A minibinder against odorant-binding protein 56g-1

A lysine marks one edge of this site on odorant-binding protein 56g-1 from Drosophilinae, hydrogen bonding to the binder's backbone beside a broad patch of methionines, leucines and phenylalanines. The binder is a three-helix protein of 65 residues. All structures here are modeled, and every verdict on binding is a prediction drawn from them, with nothing measured.

Target: MKATLALTLLLSYLTAFLVTGDAPDIGKVTTACLNENGVSAQDFADLKSGATKPEDVKDNVKCATQCMLVKLGFMDAQGNVLTDSIKSKFASSPMASAVNTALATCGGVKGANPCDTAFQIMACLQKNSQAIASMMHS

Starting binder: MTPREMGRELIREAAEKGDRDSYEAVAFFLILMLLSPEMSMEEYEELSEAVQETIEREEEKKRRQ

Predicted starting complex, target first:
Amino acid sequence: MKATLALTLLLSYLTAFLVTGDAPDIGKVTTACLNENGVSAQDFADLKSGATKPEDVKDNVKCATQCMLVKLGFMDAQGNVLTDSIKSKFASSPMASAVNTALATCGGVKGANPCDTAFQIMACLQKNSQAIASMMHS
Amino acid sequence: MTPREMGRELIREAAEKGDRDSYEAVAFFLILMLLSPEMSMEEYEELSEAVQETIEREEEKKRRQ
């Protein structure tokens, strides 16, 4: 049977595609994760306006948050934040000190599951980033 | 410095350095701001589009080499 040549070429093509690395498209990752988790435009409008408090955020938003962090390499599937990876990416940034402090405060936070953990860490980081940014304001 | 201004500064630095780590730092910042009421959805989309255009421009140049 001579079908193996076609399969070999297909596998080589797929392997080359996977190995050539892709810079993640943030917009596409965001859209994919929102769609995968059924997050509506209203869910975001309420969060962006401040109408929904962090304790009232729905599970679909929390899982979309983890989805984005996992796809971009900031968290693993078990809900462990990759703190050293995040810190290294900000190392030469003017935000490095603020990020390091916020991760030291927030990086060990655990929720009831990986989705909840992702959301709680990000909510904690938001609070600490605002406080640190206020201190750095000049 | 406002969240929008911070985002623009991070994008400028990433474009200057041209390395993956700097762009991934922008990605993390944008996820953080997506969940924050301090950055409007319009501002988030503006920054997301700007960083993506910069990435695509640099990837296009590399492919032509």
């Amino acid at each position: 049977m001579k079908a193996t040549l076609a399969l070999t070429l297909l596998l080589s093509y797929l392997t080359a595609f996977l190995v050539t690395g892709d810079a993640p498209d943030i917009g596409k990752v965001t859209t994919a994760c929102l769609n995968e988790n059924g997050v509506s435009a209203q869910d975001f409008a309420d969060l962006k306006s401040g109408a929904t408090k962090p304790e009232d955020v729905k599970d679909n938003v929390k899982c979309a948050t983890q989805c984005m962090l996992v796809k971009l390499g900031f968290m693993d599937a078990q809900g462990n934040v990759l703190t050293d990876s995040i810190k290294s990416k900000f190392a030469s940034s003017p935000m490095a000190s603020a990020v390091n402090t916020a991760l030291a405060t927030c990086g060990g936070v655990k929720g009831a599951n990986p989705c909840d953990t992702a959301f709680q860490i990000m909510a904690c980081l938001q609070k600490n980033s605002q406080a640190i940014a206020s201190m750095m304001h000049s | 410095m406002t969240p929008r201004e911070m985002g623009r500064e991070l994008i400028r630095e990433a474009a200057e350095k041209g390395d993956r780590d700097s762009y991934e730092a922008v990605a993390f910042f944008l996820i953080l701001m997506l969940l924050s009421p301090e950055m409007s959805m319009e501002e988030y989309e503006e920054l997301s589009e700007a960083v993506q255009e910069t990435i695509e421009r640099e990837e296009e140049k590399k492919r032509r080499q």

The binder's second helix lies along the hydrophobic patch, and its far end and the following loop meet that lysine, the target's K48. Edits are always to the binder, and each step is compared with the current lead, initially the starting design.

1. R to E at position 20, A to P at position 25 and L to Y at position 32 are computed to be strongly unfavorable. No reliable pose emerges. In this helix, R20 bonds to the backbone of target D22, A25 rests on target K89 and F90, and L32 on target M122, L125 and Q126. A helix-breaking proline is a plausible cause, though the edits cannot be separated.

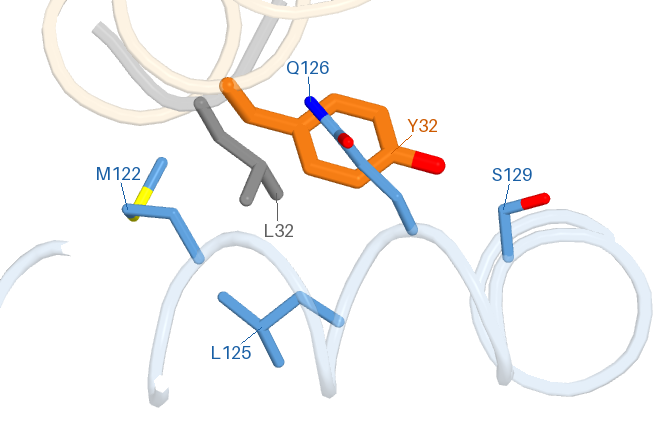
L to Y at position 32 near M122, L125 and Q126, with the old side chain gray, the new one orange and target residues blue. Here and below, any dashes link polar atoms that lie close in one sampled model; some don't hold up in repeat predictions, and the text doesn't count them.

2. I to V at position 31 and K to R at position 62 leave predicted binding essentially unchanged. Isoleucine reaches target M68, L69, L72 and M122, while the shorter valine keeps only M122, at surprisingly little cost. Position 62, in the third helix, has no lasting target contact either way. The current lead stays.

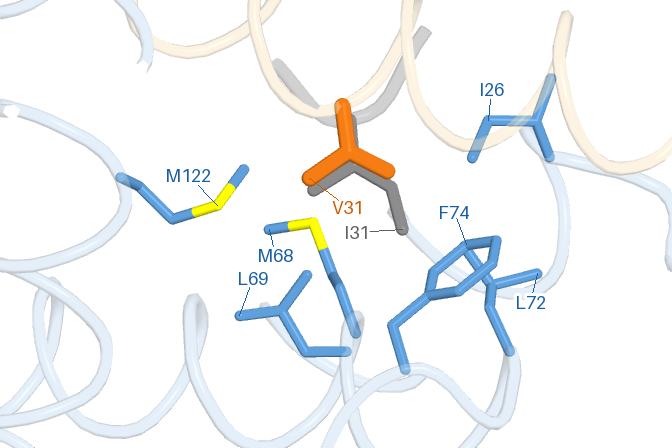
I to V at position 31, with target M68, L69, L72 and M122.

3. L to N at position 35 and Q to E at position 52 are predicted to be tolerated, without displacing the current lead. At the end of the second helix, leucine packs against target L47, T65 and M122. Asparagine keeps L47, adds F119 and hydrogen bonds to T65, suggesting that this spot accepts polarity. E52 bonds to the backbone of target G27 but approaches the like-charged D25.

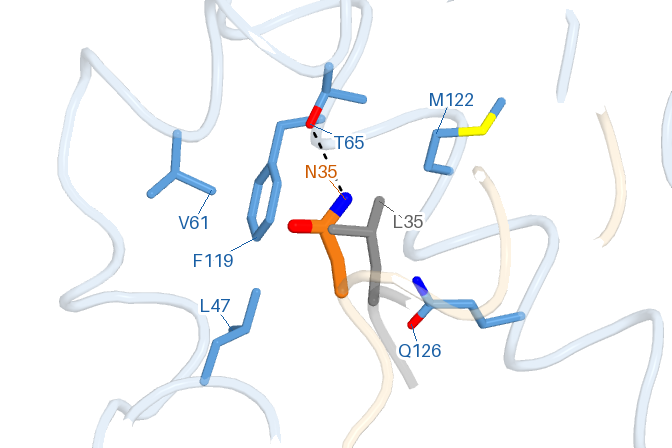
L to N at position 35, with target L47, T65, F119 and M122.

4. F to I at position 28, M to E at position 33 and Q to N at position 52 come out far behind in the prediction. The complex has no dependable model. Binder F28 normally sits among target L69, F74, I86, F90, M122 and L125, a pocket isoleucine would probably underfill. The added charge at position 33, whose backbone bonds to target K48, may also contribute.

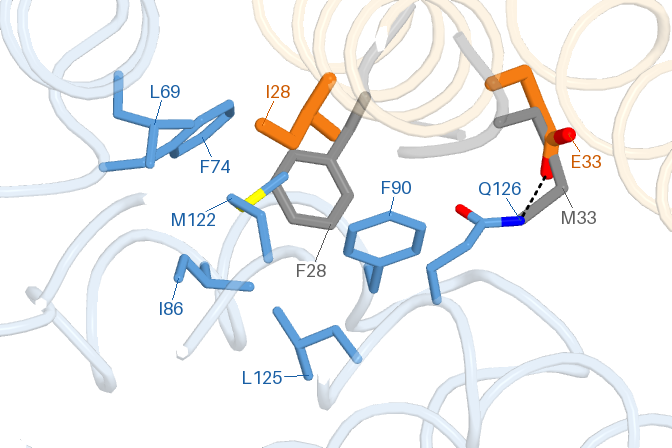
F to I at position 28 and M to E at position 33, with target F74, F90, M122 and Q126.

5. With A to V at position 25, L to F at position 32 and Q to I at position 52, predicted binding is reduced. F32 keeps the leucine's contacts, but V25 loses target K89, I52 finds target Y13, and the pose moves. Binder F28 slips off target I86. Perhaps the branched valine crowds a close approach between helix and target.

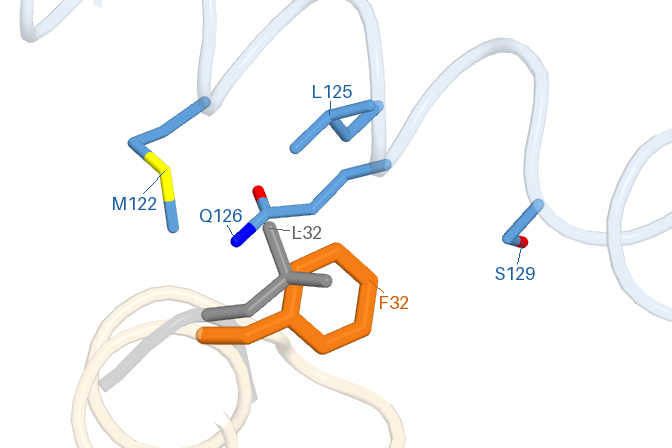
L to F at position 32, with target M122, L125, Q126 and S129.

6. S to D at position 36 and M to D at position 39 are about even by the score, and are not kept. Both loop positions still bond to target K48 through their backbones, which need no particular side chain. D36 adds a hydrogen bond to target Q130, while binder E38 stops packing against it.

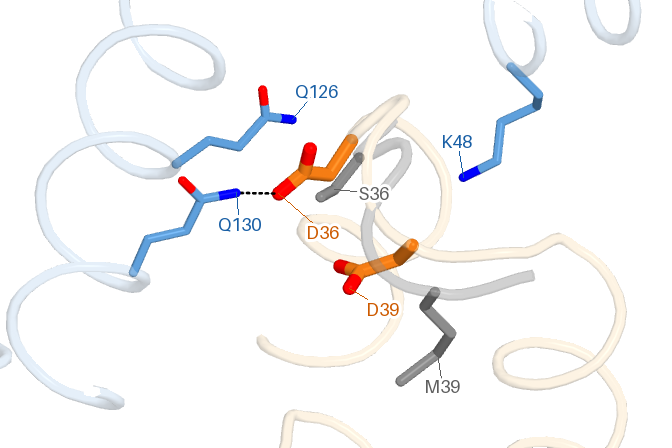
S to D at position 36 and M to D at position 39, with target K48, Q126 and Q130.

7. F to M at position 28 and S to A at position 36 are predicted to be damaging. The placement becomes uncertain, so new contacts cannot be read. Methionine is hydrophobic but lacks the broad, rigid ring that occupies the pocket. Alanine also removes a hydroxyl beside target Q126, so the loss may be shared.

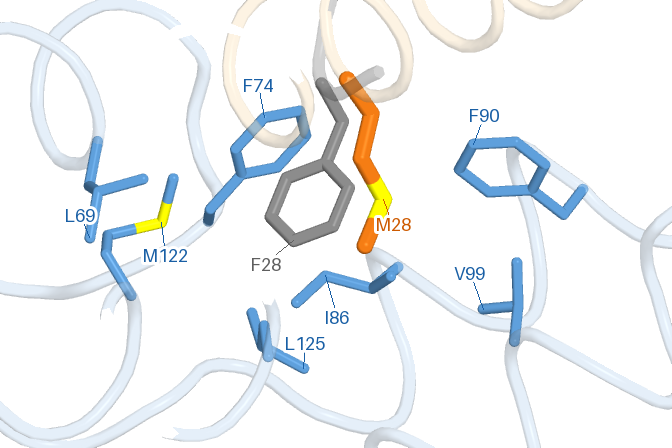
F to M at position 28, with target L69, F74, I86, F90, M122 and L125.

8. R to K at position 20 and L to F at position 32 make no real difference to predicted binding, and the current lead stands. Lysine gives up the bond to target D22 and only grazes that loop. F32 again covers target M122, L125 and Q126, which suggests that the loss in step 5 owes more to the other edits.

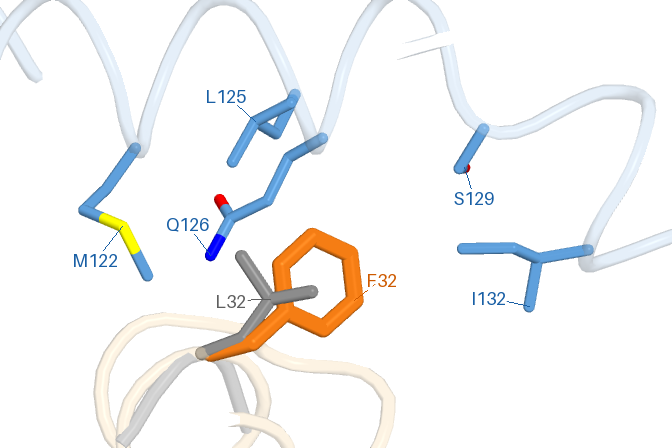
L to F at position 32, with target M122, L125, Q126 and I132.

9. A to P at position 25 and A to G at position 27 are inferior by the score. No trustworthy pose remains. The first alanine faces target K89 and F90, and the second I26. Proline lacks a backbone hydrogen-bond donor and glycine adds flexibility, so both probably destabilize the helix that carries F28.

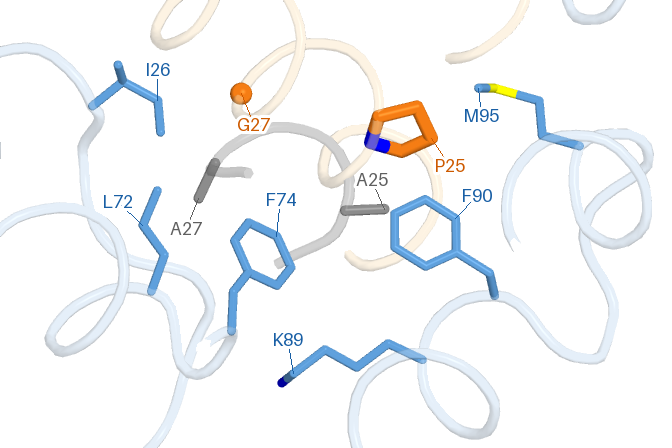
A to P at position 25 and A to G at position 27, with target I26, K89 and F90.

10. M to A at position 1, L to S at position 35 and S to F at position 48 come out ahead in the prediction, and become the current lead. S35 trades leucine's packing for contact with target F44 and a hydrogen bond to Q126. In the third helix, F48 lies against target S12, I26 and G27, where serine hardly reached. A1 loses a backbone bond to target H137. The new bond and the added hydrophobic cover could each explain the gain.

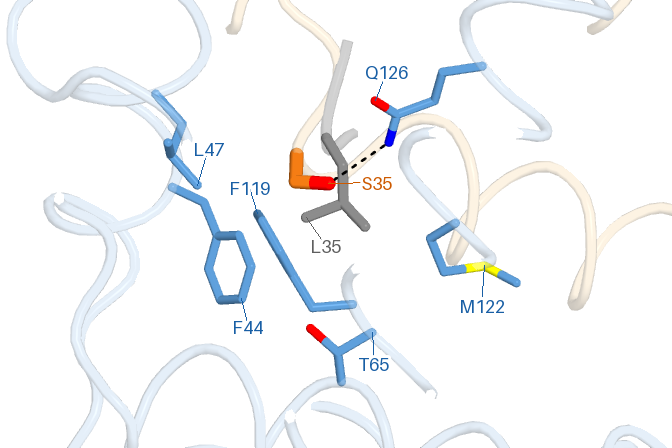
L to S at position 35, with target F44, L47, T65 and Q126.

11. S to Q at position 35 and F to H at position 48 are computed to be unfavorable. The longer glutamine turns to target T65 and F119, leaving F44 and Q126. The smaller, more polar histidine only brushes target I26 and G27. Both features gained in step 10 disappear together, so their worth cannot be apportioned.

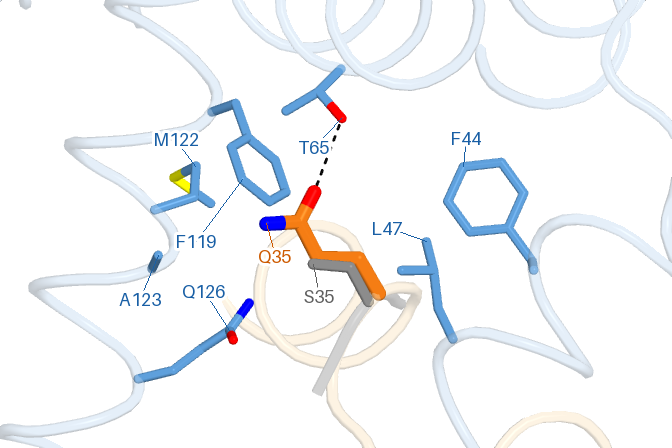
S to Q at position 35, with target F44, T65, F119 and Q126.

12. After S to A at position 22 and Y to L at position 23, predicted binding is sharply reduced. The model finds no convincing pose. Early in the second helix, S22 scarcely meets target K89, whereas Y23 rests on target A23 and P24. Aromatic rings pack well against proline, making the lost tyrosine the likelier cause.

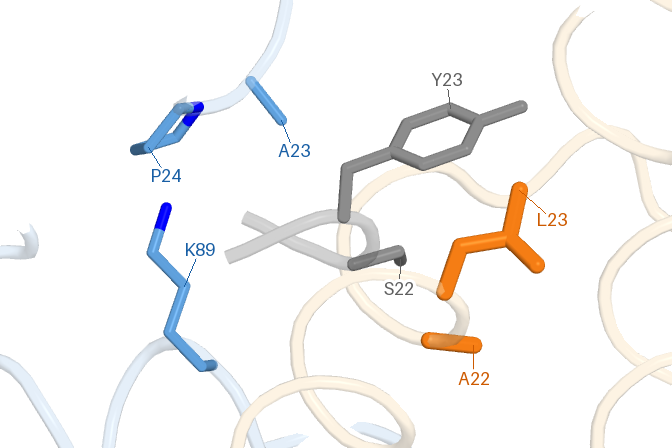
Y to L at position 23 and S to A at position 22, with target A23, P24 and K89.

13. L to M at position 32, S to L at position 35 and Q to E at position 52 fall behind in the prediction. M32 preserves the leucine's contacts, and E52 touches target L14. L35 packs against target T65 and F119 but cannot make serine's hydrogen bond to Q126. As in step 11, that bond goes with the loss, though other edits accompany it.

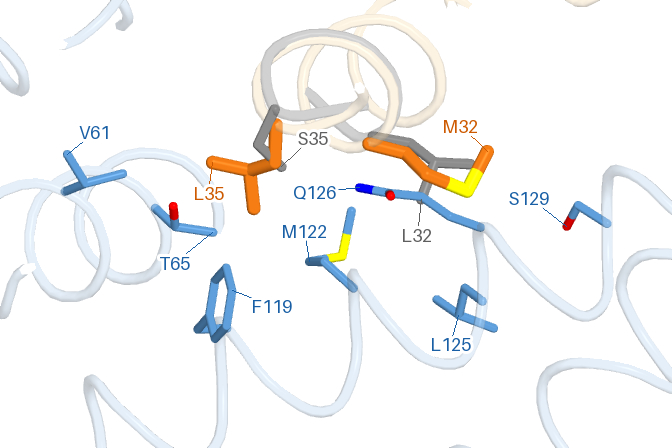
S to L at position 35 and L to M at position 32, with target T65, F119, M122 and Q126.

14. S to Q at position 36 and M to E at position 39 are predicted to be severely damaging. Both positions lose their backbone bonds to target K48, and the binder shifts. Q36 moves onto target F119, M122 and A123, while E39 skims S49 and G50. Since aspartates are tolerated here, side-chain length seems a likelier problem than charge.

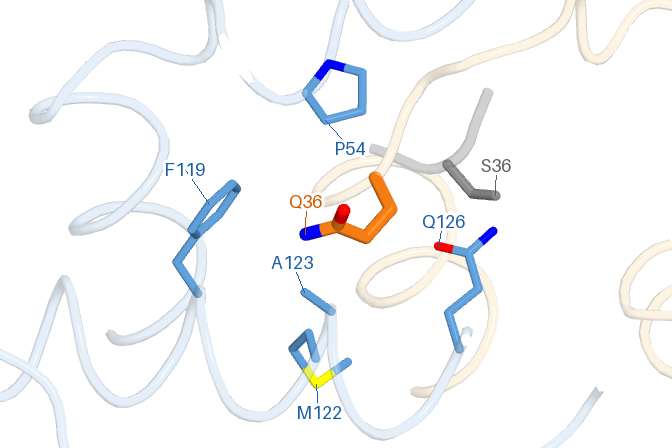
S to Q at position 36, with target F119, M122, A123 and Q126.

15. F to P at position 28 and E to S at position 38 are far inferior by the score. No credible pose is found. Proline would both vacate the hydrophobic pocket and disrupt the middle of the helix, probably outweighing any change where loop residue E38 meets target Q130.

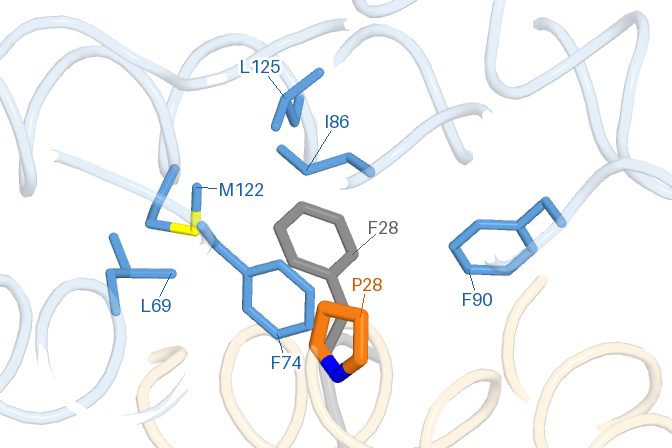
F to P at position 28, laid onto the earlier design's pose, with target L69, F74, F90 and M122.

16. K to F at position 17, F to Y at position 28 and E to D at position 38 are computed to be highly unfavorable. The pose is again unresolved. Tyrosine would bring a hydroxyl into a nonpolar pocket, and phenylalanine cannot make the hydrogen bonds from K17, in the first helix, to target S92. Either could account for the loss.

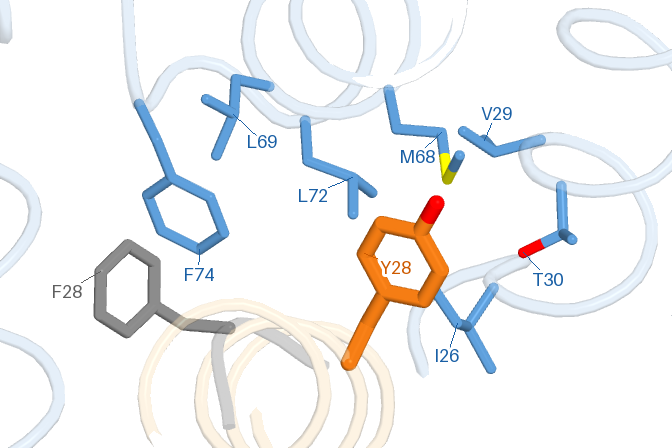
F to Y at position 28, laid onto the earlier design's pose, with target M68, L69, L72 and F74.

17. I to V at position 31 and E to L at position 38 are predicted to be advantageous, and both join the current lead. Valine keeps target M68 and L69 but releases I26 and F74, while binder A27 gains target L72. L38 packs against target Q130 as glutamate did, now without a charge. Valine brings no gain in step 2, hinting at the leucine, but the background differs and the contacts do not settle it.

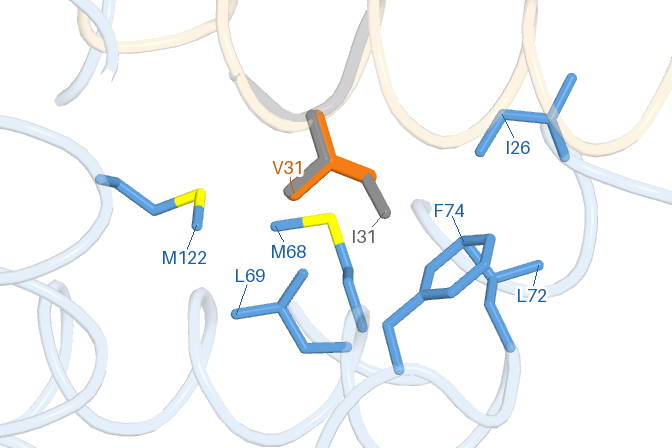
I to V at position 31, with target I26, M68, L69 and F74.

18. With P to L at position 3 and L to M at position 32, predicted binding is improved, and both edits are kept. L3 adds target S129 to its contact with Q130, and the flexible M32 also reaches S129. Nearby, binder M6 gains target I132 and M136. The first helix appears to seat more closely, though neither edit is tested alone.

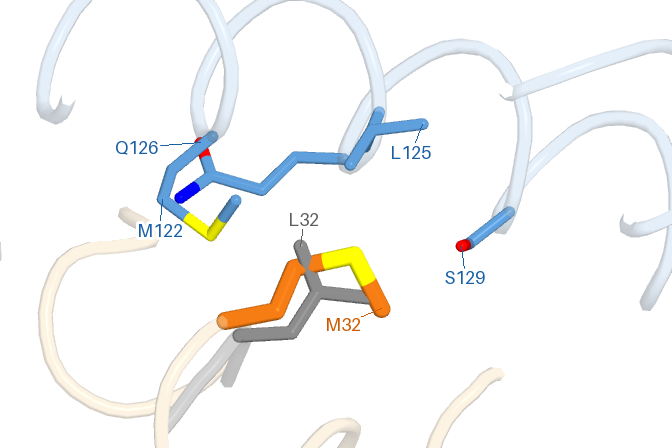
L to M at position 32, with target M122, L125, Q126 and S129.

The design from step 18 is the best overall, with a confidently modeled interface and predicted binding far better than at the start. It carries A1, L3, V31, M32, S35, L38 and F48.

Final binder: ATLREMGRELIREAAEKGDRDSYEAVAFFLVMMLSSPLMSMEEYEELFEAVQETIEREEEKKRRQ

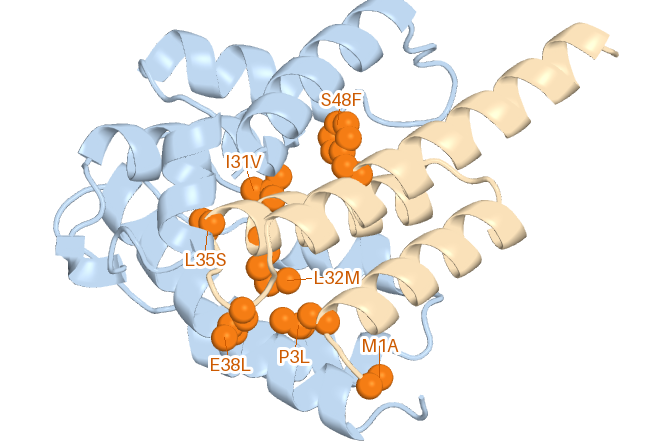
The final complex, with the target pale blue, the binder pale orange and side chains that differ from the start as orange spheres.

The predictions favor an intact second helix with phenylalanine at position 28, in the pocket formed by target L69, F74, I86, F90, M122 and L125. Every variant replacing it fares worse, always alongside other edits. Around it they favor alanines at 25 and 27, valine or isoleucine at 31, and a hydrophobic side chain such as methionine at 32. Aromatic rings suit position 23, over target P24, and position 48, over target I26 and G27.

At the edges, the favored designs have serine at 35 bonding to target Q126, a short side chain at 36, leucine at 38, and a loop backbone presented to target K48. They retain K17 against target S92, and D21 and E24 paired with target K89, while L3, M6 and L10 cover the surface around target S129, M136 and M95. The predictions argue against proline or glycine in the second helix, a smaller or more polar residue at 28, and long side chains at 35 or 36.